Fitting an antibody around a tryptophan on a Bro-N protein

A tryptophan sits on a helix in the middle of this site, with hydrophobic side chains, an arginine and a glutamate close by. It belongs to our target, a bacterial Bro-N domain-containing protein, and the binder is an antibody Fv. Nothing here is measured: all structures and effects on binding are computed.

Target sequence: MPTKPETFFVGKDVALALGDSKPENAISTHVDIEDKTTTLIQGTGSNYKSKVVIINESGLYSLILSSKLPQAKAFKRWVTSEVLPQIRQTGG

Starting design: VH: EVQLVESGGGLVQPGGSLKLSCAASGFIFNLFVPHWVRQASGKGLEWVGRIVVLFGKTATAYAASMRGRLTISRDDSKNTAFLQMNSLKSDDTAMYYCVIQYLVIILQWGQGTLVTVSS VL: DIVMTQSPLSLSVTPGEPASISCRSSQSLLDSDGINYLEWYLQKPGQSPQPLIYLASIRHSGVPDRFSGSGSGTDFTLKIIRVEAEDAGTYYCMQTFQSPYTFGQGTRLEIK

Predicted complex (target, then binder):
């Protein structure tokens, strides 16, 4: 069957949500080149577009696994204790 | 800024069905994790369920009292989540809220859509 | 299911005075990662709930410093140092330790 589309995230937003005070450094240090790229996005209520780094799911986990902050730990726990077991129930 | 709009509420007879929608706009490059929460008039909050797609696979969870009657689904091309409600009873009368989880935190609640189940 | 119990269910506070709301869970919300999976919400009359505190003690962005959360395990407290008129509404705690997520029954805060 067809491959699933790859999900991307704004790297800076993920790093900030995980509690990182230096989001650009976290991305450059912990996310491999193949898991990130630059794209243009338009801010809400603006015609300006700005360059942002987006990361894939692998990049997301690289940030989570490198962090000891509470938000990152909580997200990791949610994935391992809820999402992965629930996927097994639906995947077959 | 993400905006959430619930719709599809209304008056329905017992035994009937409704499909609620939650449309997210301004939601770009984020993990889409919608939840549904309901509140009967003058009462507390009750979590209904949640759907997420991660690793190309769907995961759902529901409150035990709602299994078999309520189904959460999504249409990623429209950034929209749905709550299908069947075999409705009068005690399903409530305001139904869409709530978007960003990572671990429930950050954004919609305005709610009212469902009234009455003869 | 984890049962969340709030106390008091209602309180009336003079502006400028403190308020304290208790939330107790039927089982520990503290995981081996050292994190308590508890949130606090405020619902003003006629409005959707708004988040105040997550992971027991972290304020959401834009929440005033007069709000603080504390506690661990099964016992949690939300404190408001000096209550203001805009703080009126119903406060809910919610556990996110495991699905199904569950709320306390709510604490109605009235301003005298």
């Amino acid at each position: 069957m067809p491959t699933k589309p790859e999900t991307f995230f704004v790297g800076k937003d993920v790093a900030l949500a995980l509690g990182d005070s230096k989001p650009e450094n976290a991305i450059s240090t912990h996310v491999d080149i193949e898991d990130k790229t630059t794209t243009l996005i338009q801010g809400t209520g603006s015609n300006y577009k700005s360059k942002v780094v987006i990361i894939n799911e692998s990049g997301l986990y690289s940030l989570i696994l490198s962090s000891k902050l509470p938000q990152a730990k909580a997200f990791k726990r949610w994935v391992t204790s809820e999402v992965l077991p629930q996927i097994r129930q639906t995947g077959g | 800024e993400v905006q959430l709009v619930e719709s599809g509420g209304g008056l329905v007879q017992p035994g009937g069905s409704l499909k609620l929608s939650c449309a997210a706009s301004g939601f770009i490059f984020n993990l889409f994790v919608p939840h549904w929460v309901r509140q009967a008039s003058g009462k507390g909050l009750e979590w209904v369920g949640r759907i997420v797609v991660l690793f190309g696979k769907t995961a759902t969870a529901y409150a035990a009292s709602m299994r078999g009657r309520l189904t959460i689904s999504r249409d990623d091309s429209k950034n929209t989540a749905f709550l299908q409600m069947n075999s409705l009873k009068s005690d399903d009368t409530a305001m139904y809220y869409c709530v978007i989880q960003y990572l671990v935190i429930i950050l954004q609640w919609g305005q709610g859509t009212l469902v009234t189940v009455s003869s | 299911d984890i049962v969340m119990t709030q106390s008091p269910l209602s309180l009336s506070v003079t502006p400028g005075e403190p308020a304290s709301i208790s939330c107790r869970s039927s089982q520990s919300l503290l995981d081996s990662d050292g994190i308590n999976y508890l949130e606090w919400y405020l619902q003003k009359p006629g409005q959707s709930p708004q988040p105040l505190i997550y992971l027991a003690s972290i304020r959401h962005s834009g929440v005033p410093d007069r709000f603080s959360g504390s506690g661990s395990g099964t016992d949690f407290t939300l404190k408001i140092i000096r209550v203001e008129a805009e703080d009126a509404g119903t406060y809910y705690c919610m556990q996110t330790f495991q699905s199904p997520y569950t709320f306390g029954q709510g604490t109605r805060l009235e301003i005298k």

Numbering is sequential along each chain. Binder residues are marked heavy-chain or light-chain, and unmarked residues are the target's.

Heavy-chain Tyr102, in CDR-H3, rests against Asp13 and Ala17 and hydrogen-bonds to the Asp13 backbone. Does Tyr102His hurt binding?

Result: No, predicted binding is essentially unchanged, and the starting design stays. Histidine makes no lasting contact, which suggests the tyrosine's contacts are dispensable.

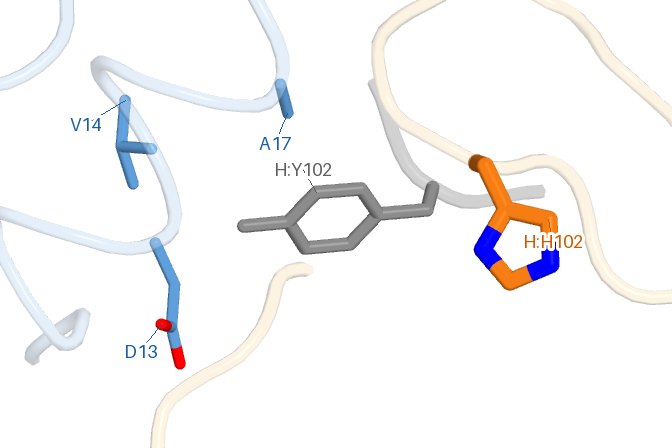
Heavy-chain Tyr102His near Asp13 and Ala17, with the old side chain gray, the new one orange and target residues blue. Dashes in these pictures mark polar contacts in a single prediction; the text counts only contacts that most of the models share.

Imagine heavy-chain Gly56Leu/Leu103Trp with light-chain Asp31Met/Tyr37Arg. The glycine has no stable partner, the leucine touches Ala17, Leu18 and Phe75, the aspartate forms a salt bridge with Arg77, and the tyrosine meets Ala74 and Arg77. How would affinity compare?

Result: Predicted affinity is far lower. Tryptophan reaches Leu60 and Ile64, but both light-chain positions largely let go of Arg77, and heavy-chain Phe29 loses Phe8 and Val10. Removing a negative charge and adding a positive one near Arg77 may contribute.

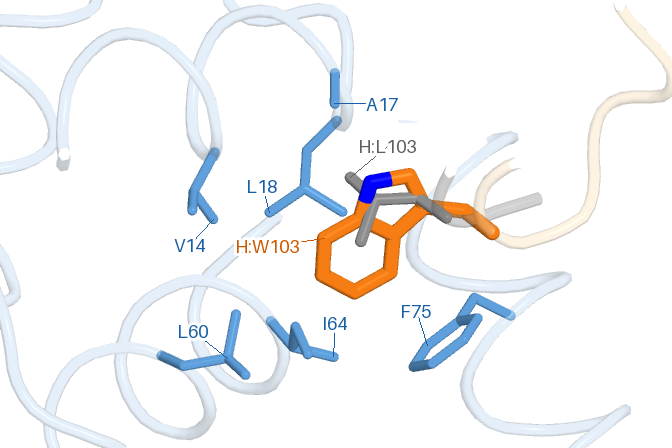
Heavy-chain Leu103Trp among Leu18, Leu60, Ile64 and Phe75.

Light-chain Ile35 lies against Pro70 and Lys73, while light-chain Tyr101 hydrogen-bonds to Trp78 and Glu82. What happens with light-chain Ile35Gly/Tyr101Phe plus heavy-chain Tyr102Ser/Leu103Phe, at the pair touching Ala17?

Result: Predicted binding decreases. Heavy-chain Phe103 finds Leu60 and Ile64, but the other edited positions disengage. Phenylalanine lacks the hydroxyl that light-chain Tyr101 bonds through, plausibly part of the cost.

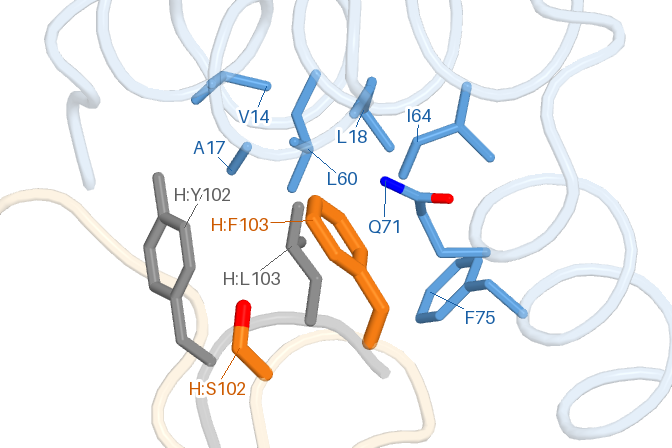
Heavy-chain Tyr102Ser/Leu103Phe near Ala17, Leu18, Leu60 and Phe75.

In CDR-H2, heavy-chain Phe55 contacts Tyr61 and Leu84, and its backbone bonds to Glu57. Does Phe55Met hurt binding?

Result: No, modelled binding is about the same. Methionine retains Tyr61 and the backbone bond, which may be enough here.

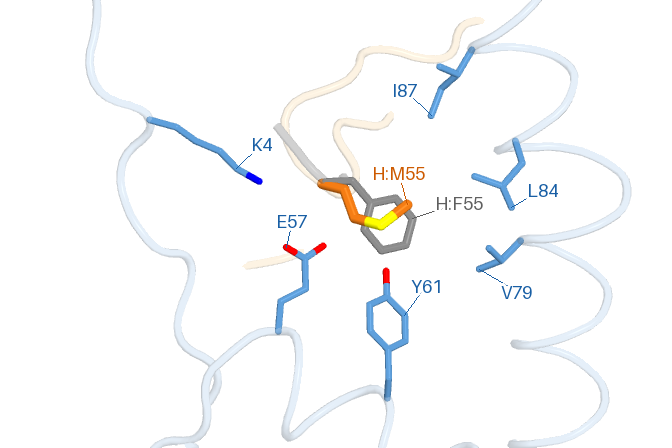
Heavy-chain Phe55Met beside Glu57, Tyr61 and Leu84.

Imagine changing only its neighbor, which has no stable partner, by heavy-chain Gly56Phe. How would affinity compare?

Result: Predicted affinity is comparable. The ring only grazes Lys4, Pro5 and Glu57, probably burying little surface. As in the previous variant, heavy-chain Phe29 loses its backbone bond to Val10 without an evident penalty.

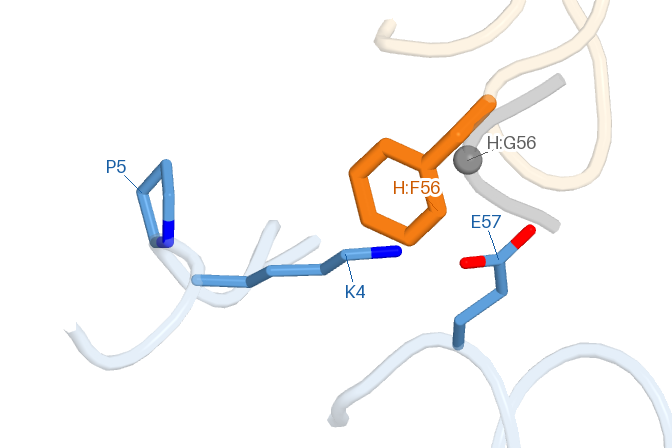
Heavy-chain Gly56Phe near Lys4, Pro5 and Glu57.

Heavy-chain Val33 touches Trp78, light-chain Leu55 covers Pro70 and Ala74, and light-chain Tyr101 bonds to Trp78 and Glu82. What happens with heavy-chain Val33Ala and light-chain Leu55Tyr/Tyr101Val?

Result: Predicted binding drops sharply. The antibody cannot be placed reliably, so its new contacts are unknown. Shrinking two partners of Trp78 is one possible cause.

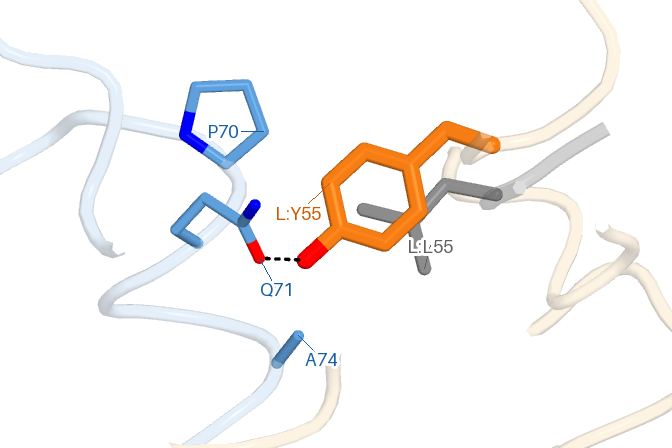
Light-chain Leu55Tyr with Pro70, Gln71 and Ala74.

Does heavy-chain Val52Pro/Gly56Ser/Ile106Gly with light-chain Ile35Val hurt binding? Of the original residues, only heavy-chain Val52, against Trp78 and Val83, and light-chain Ile35, against Pro70 and Lys73, make consistent contact.

Result: Yes, predicted binding suffers badly, and no trustworthy complex emerges. Proline restricts a backbone and glycine loosens it, so altered loop shapes could be involved.

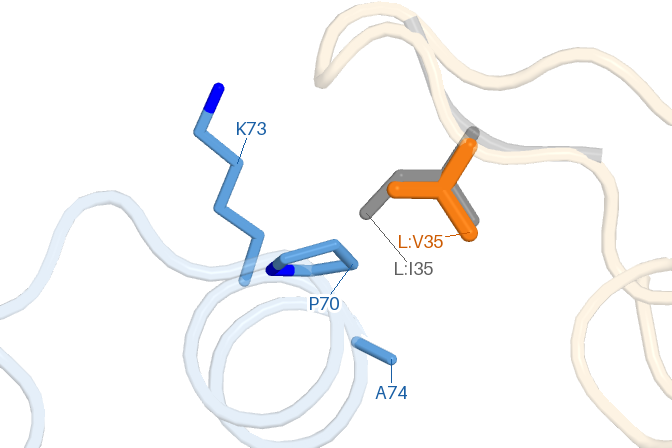
Light-chain Ile35Val, overlaid on the earlier design's pose, near Pro70, Lys73 and Ala74.

Picture heavy-chain Val52Ile/Leu103Ala/Val104Ile with light-chain Ser99Thr. In order, the old residues meet Trp78 and Val83, the patch around Leu18, Ala74, and Glu82 through a backbone bond. How would affinity compare?

Result: Predicted affinity is lower. Heavy-chain Ile104 adds Phe75 and Trp78, but alanine gives up Ala17 and Leu18, threonine loses the Glu82 bond, and heavy-chain Phe29 loosens. The losses seem to outweigh the gain.

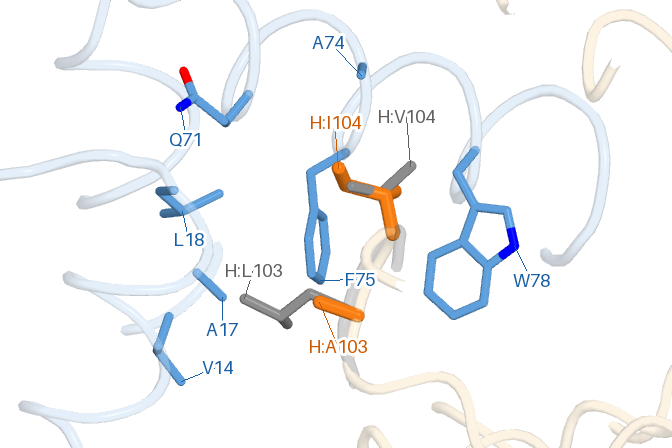
Heavy-chain Leu103Ala/Val104Ile near Leu18, Ala74, Phe75 and Trp78.

What happens with heavy-chain Ile28Lys/Tyr102Asn/Leu103Ile? The original isoleucine leans on Ile41, the tyrosine on Asp13 and Ala17, and the leucine on Ala17, Leu18 and Phe75.

Result: Predicted binding stays put, so the starting design remains the best design so far. Lysine and asparagine only brush the target, while the new isoleucine holds Ala17 and Phe75, perhaps preserving enough hydrophobic contact.

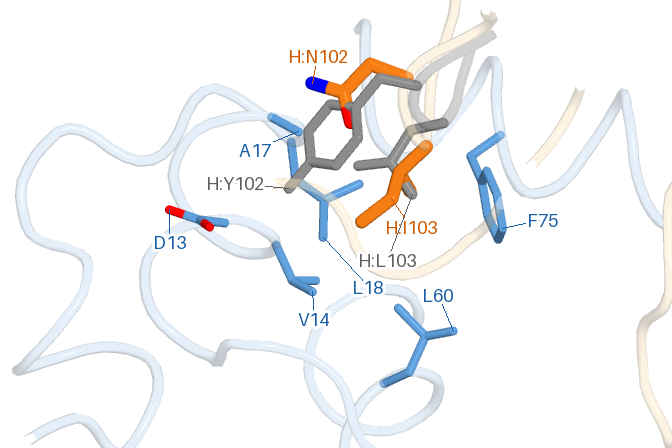
Heavy-chain Tyr102Asn/Leu103Ile near Asp13, Ala17, Leu18 and Phe75.

In CDR-H1, heavy-chain Phe29 lies across Phe8, Phe9, Val10 and nearby strands, and heavy-chain Leu31 touches Phe9 and Phe75. Does heavy-chain Phe29Tyr/Leu31Phe/Tyr102His/Val104Ile, which also changes partners of Asp13 and Ala74, hurt binding?

Result: No, it improves predicted binding and becomes the best design so far. The new tyrosine keeps the Val10 backbone bond, phenylalanine adds Leu60 and Trp78, histidine touches Asp13, and isoleucine adds Gln71, Phe75 and Trp78. Fuller packing around the target's aromatic rings is a likely reason, though no single edit can take the credit.

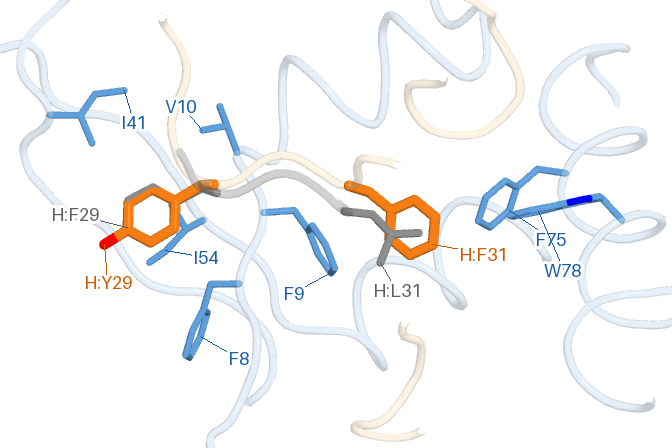
Heavy-chain Phe29Tyr/Leu31Phe with Phe8, Phe9, Val10, Phe75 and Trp78.

Imagine adding heavy-chain Leu54Asn and light-chain Ile35Lys/Tyr37Gln. The leucine now contacts Tyr61, Val79 and Val83, and the light-chain pair covers Pro70, Lys73, Ala74 and Arg77. How would affinity compare?

Result: Predicted affinity is far lower, with no dependable arrangement to inspect. Polar replacements may sacrifice packing, and lysine could be repelled by Lys73.

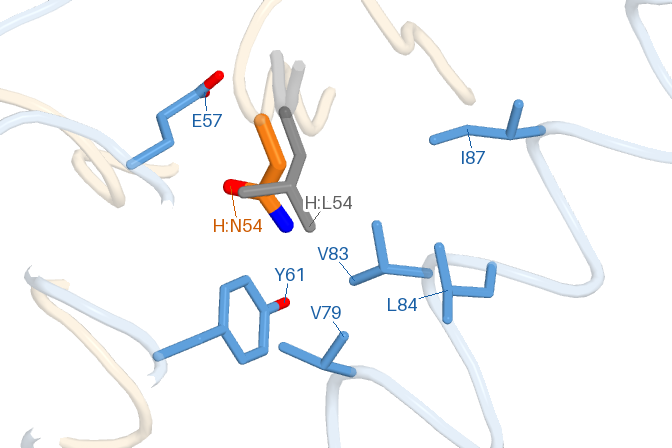
Heavy-chain Leu54Asn, overlaid on the earlier design's pose, near Glu57, Tyr61 and Val83.

What happens with heavy-chain Leu54Lys and light-chain Ile35Glu/Tyr37Asp/Phe97Tyr? These replace the same three residues, plus a CDR-L3 phenylalanine that lies against Arg77 and bonds to it through the backbone.

Result: Predicted binding falls steeply, and the antibody's placement is uncertain. Acids might seem to suit Lys73 and Arg77, but burying charges where hydrophobic groups sat may cost more than it returns.

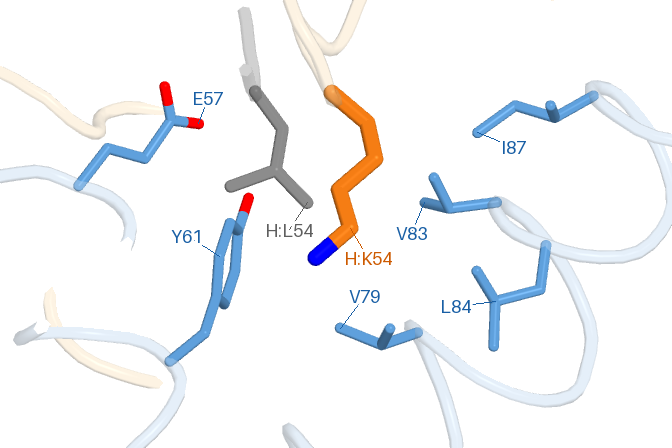
Heavy-chain Leu54Lys with Glu57, Tyr61, Val79 and Val83.

Does heavy-chain Ile28Phe/Leu54Pro/Gly56Asn with light-chain Phe97Met hurt binding? The old isoleucine and glycine skim Val10 and Glu57, the leucine meets Tyr61, Val79 and Val83, and the phenylalanine holds Arg77.

Result: No, predicted binding is essentially unchanged, and the edits are not kept. Proline settles against Val83 and Ile87. Methionine preserves the packing and backbone bond with Arg77, suggesting that a ring is optional there.

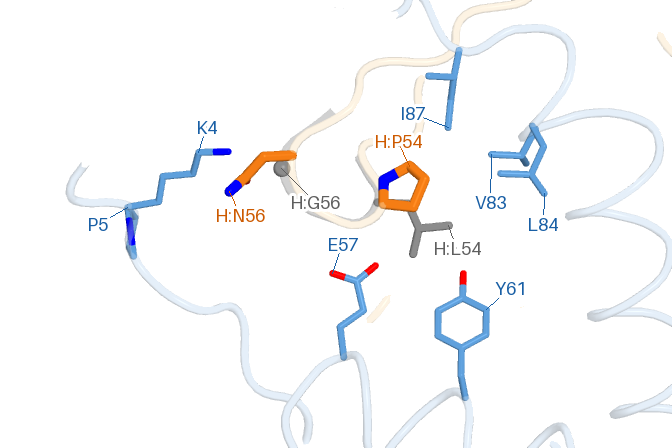
Heavy-chain Leu54Pro/Gly56Asn near Lys4, Pro5, Val83 and Ile87.

Imagine heavy-chain Leu54Thr alone, shortening the side chain that touches Tyr61, Val79 and Val83. How would affinity compare?

Result: Predicted affinity is higher, making this the best design so far. Threonine hydrogen-bonds to Glu57 and Tyr61. Its small, hydroxyl-bearing side chain apparently satisfies polar groups at the edge of a hydrophobic patch, which leucine cannot do.

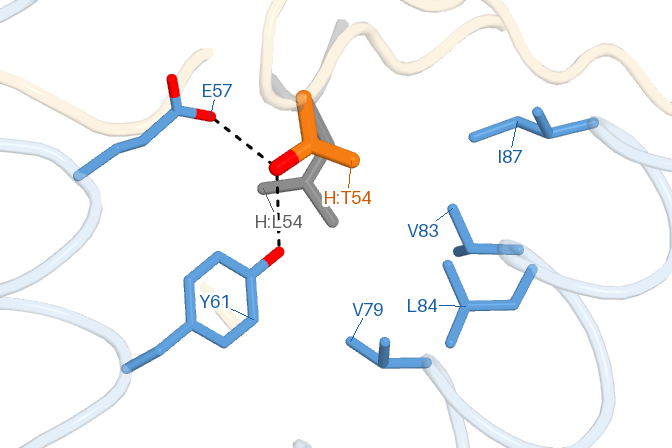
Heavy-chain Leu54Thr beside Glu57, Tyr61 and Val83.

What happens with heavy-chain Ile105Glu and light-chain Thr96Ile/Phe97Leu? The old isoleucine touches Ala17, the threonine grazes Arg77 and Glu82, and the phenylalanine holds Arg77.

Result: Predicted binding increases, and all three edits carry forward. Glutamate has no lasting partner, isoleucine brushes Arg77 and Trp78, and leucine keeps the hold on Arg77. Elsewhere, light-chain Asp33 gains a backbone bond to Lys73 and light-chain Ser99 a hydrogen bond to Glu82. The edited residues' own contacts do not explain the gain, which may be indirect.

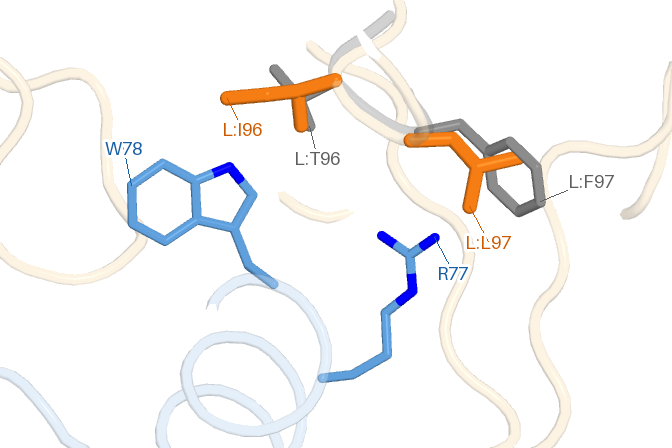
Light-chain Thr96Ile/Phe97Leu beside Arg77 and Trp78.

Heavy-chain Thr54 bonds to Glu57 and Tyr61. Does reverting it by Thr54Leu hurt binding?

Result: Yes, predicted binding weakens, so threonine stays. Leucine touches Val83 but makes neither bond, supporting the idea that the hydroxyl matters.

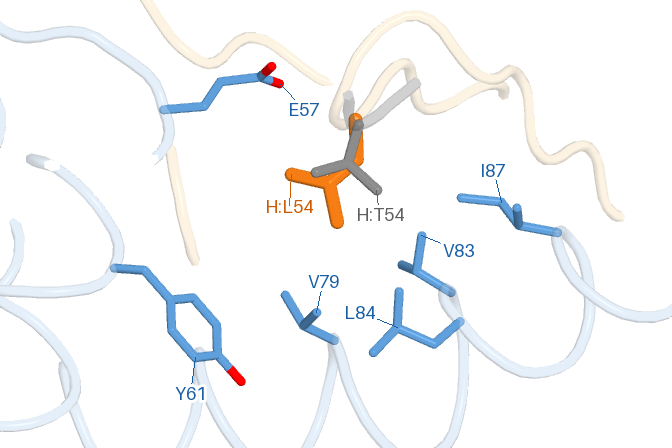
Heavy-chain Thr54Leu beside Glu57, Tyr61 and Val83.

In CDR-L1, light-chain Asp33 touches Arg77, and its backbone bonds to Lys73. How would affinity compare with only Asp33Glu?

Result: Predicted affinity is roughly unchanged, and aspartate stays. The longer glutamate forms a salt bridge with Lys73 while light-chain Asp31 loses its bridge to Arg77, probably an even trade.

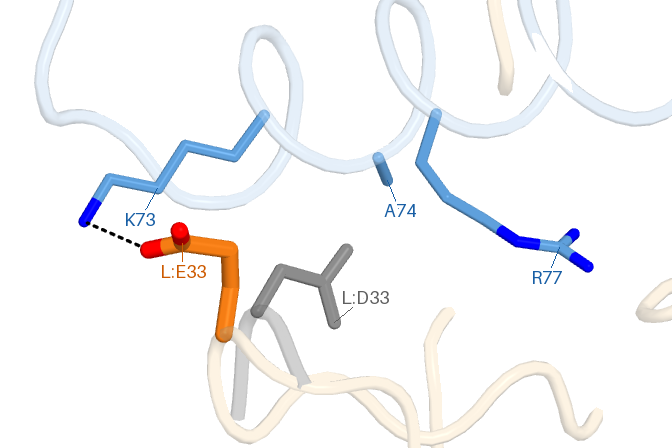
Light-chain Asp33Glu near Lys73, Ala74 and Arg77.

The best design overall carries heavy-chain Phe29Tyr/Leu31Phe/Leu54Thr/Tyr102His/Val104Ile/Ile105Glu and light-chain Thr96Ile/Phe97Leu. It is predicted to bind far better than the start, with a confidently modelled interface.

Final design: VH: EVQLVESGGGLVQPGGSLKLSCAASGFIYNFFVPHWVRQASGKGLEWVGRIVVTFGKTATAYAASMRGRLTISRDDSKNTAFLQMNSLKSDDTAMYYCVIQHLIEILQWGQGTLVTVSS VL: DIVMTQSPLSLSVTPGEPASISCRSSQSLLDSDGINYLEWYLQKPGQSPQPLIYLASIRHSGVPDRFSGSGSGTDFTLKIIRVEAEDAGTYYCMQILQSPYTFGQGTRLEIK

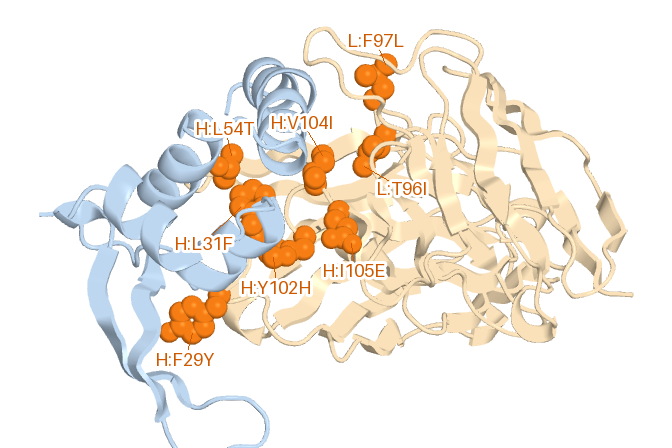
The final complex, with the target pale blue, the binder pale orange and side chains that differ from the start as orange spheres.

The predictions favor a well-filled hydrophobic center around Phe75 and Trp78, supplied here by heavy-chain Phe31, Val33, Val52, Leu103 and Ile104, with aromatic heavy-chain Tyr29 alongside Phe8 and Val10. Around it they favor well-placed polar groups: heavy-chain Thr54 for Glu57 and Tyr61, light-chain Tyr101 for Trp78 and Glu82, and light-chain acids near Lys73 and Arg77. The threonine has the clearest support, having been tested alone in both directions.

Heavy-chain positions 28, 55 and 102 and light-chain position 97 appear more forgiving. The changes to avoid, though seen only in combinations, are charging light-chain Ile35 or Tyr37, removing the hydroxyl of light-chain Tyr101, and trimming the hydrophobic side chains that cover Leu18, Phe75 and Trp78.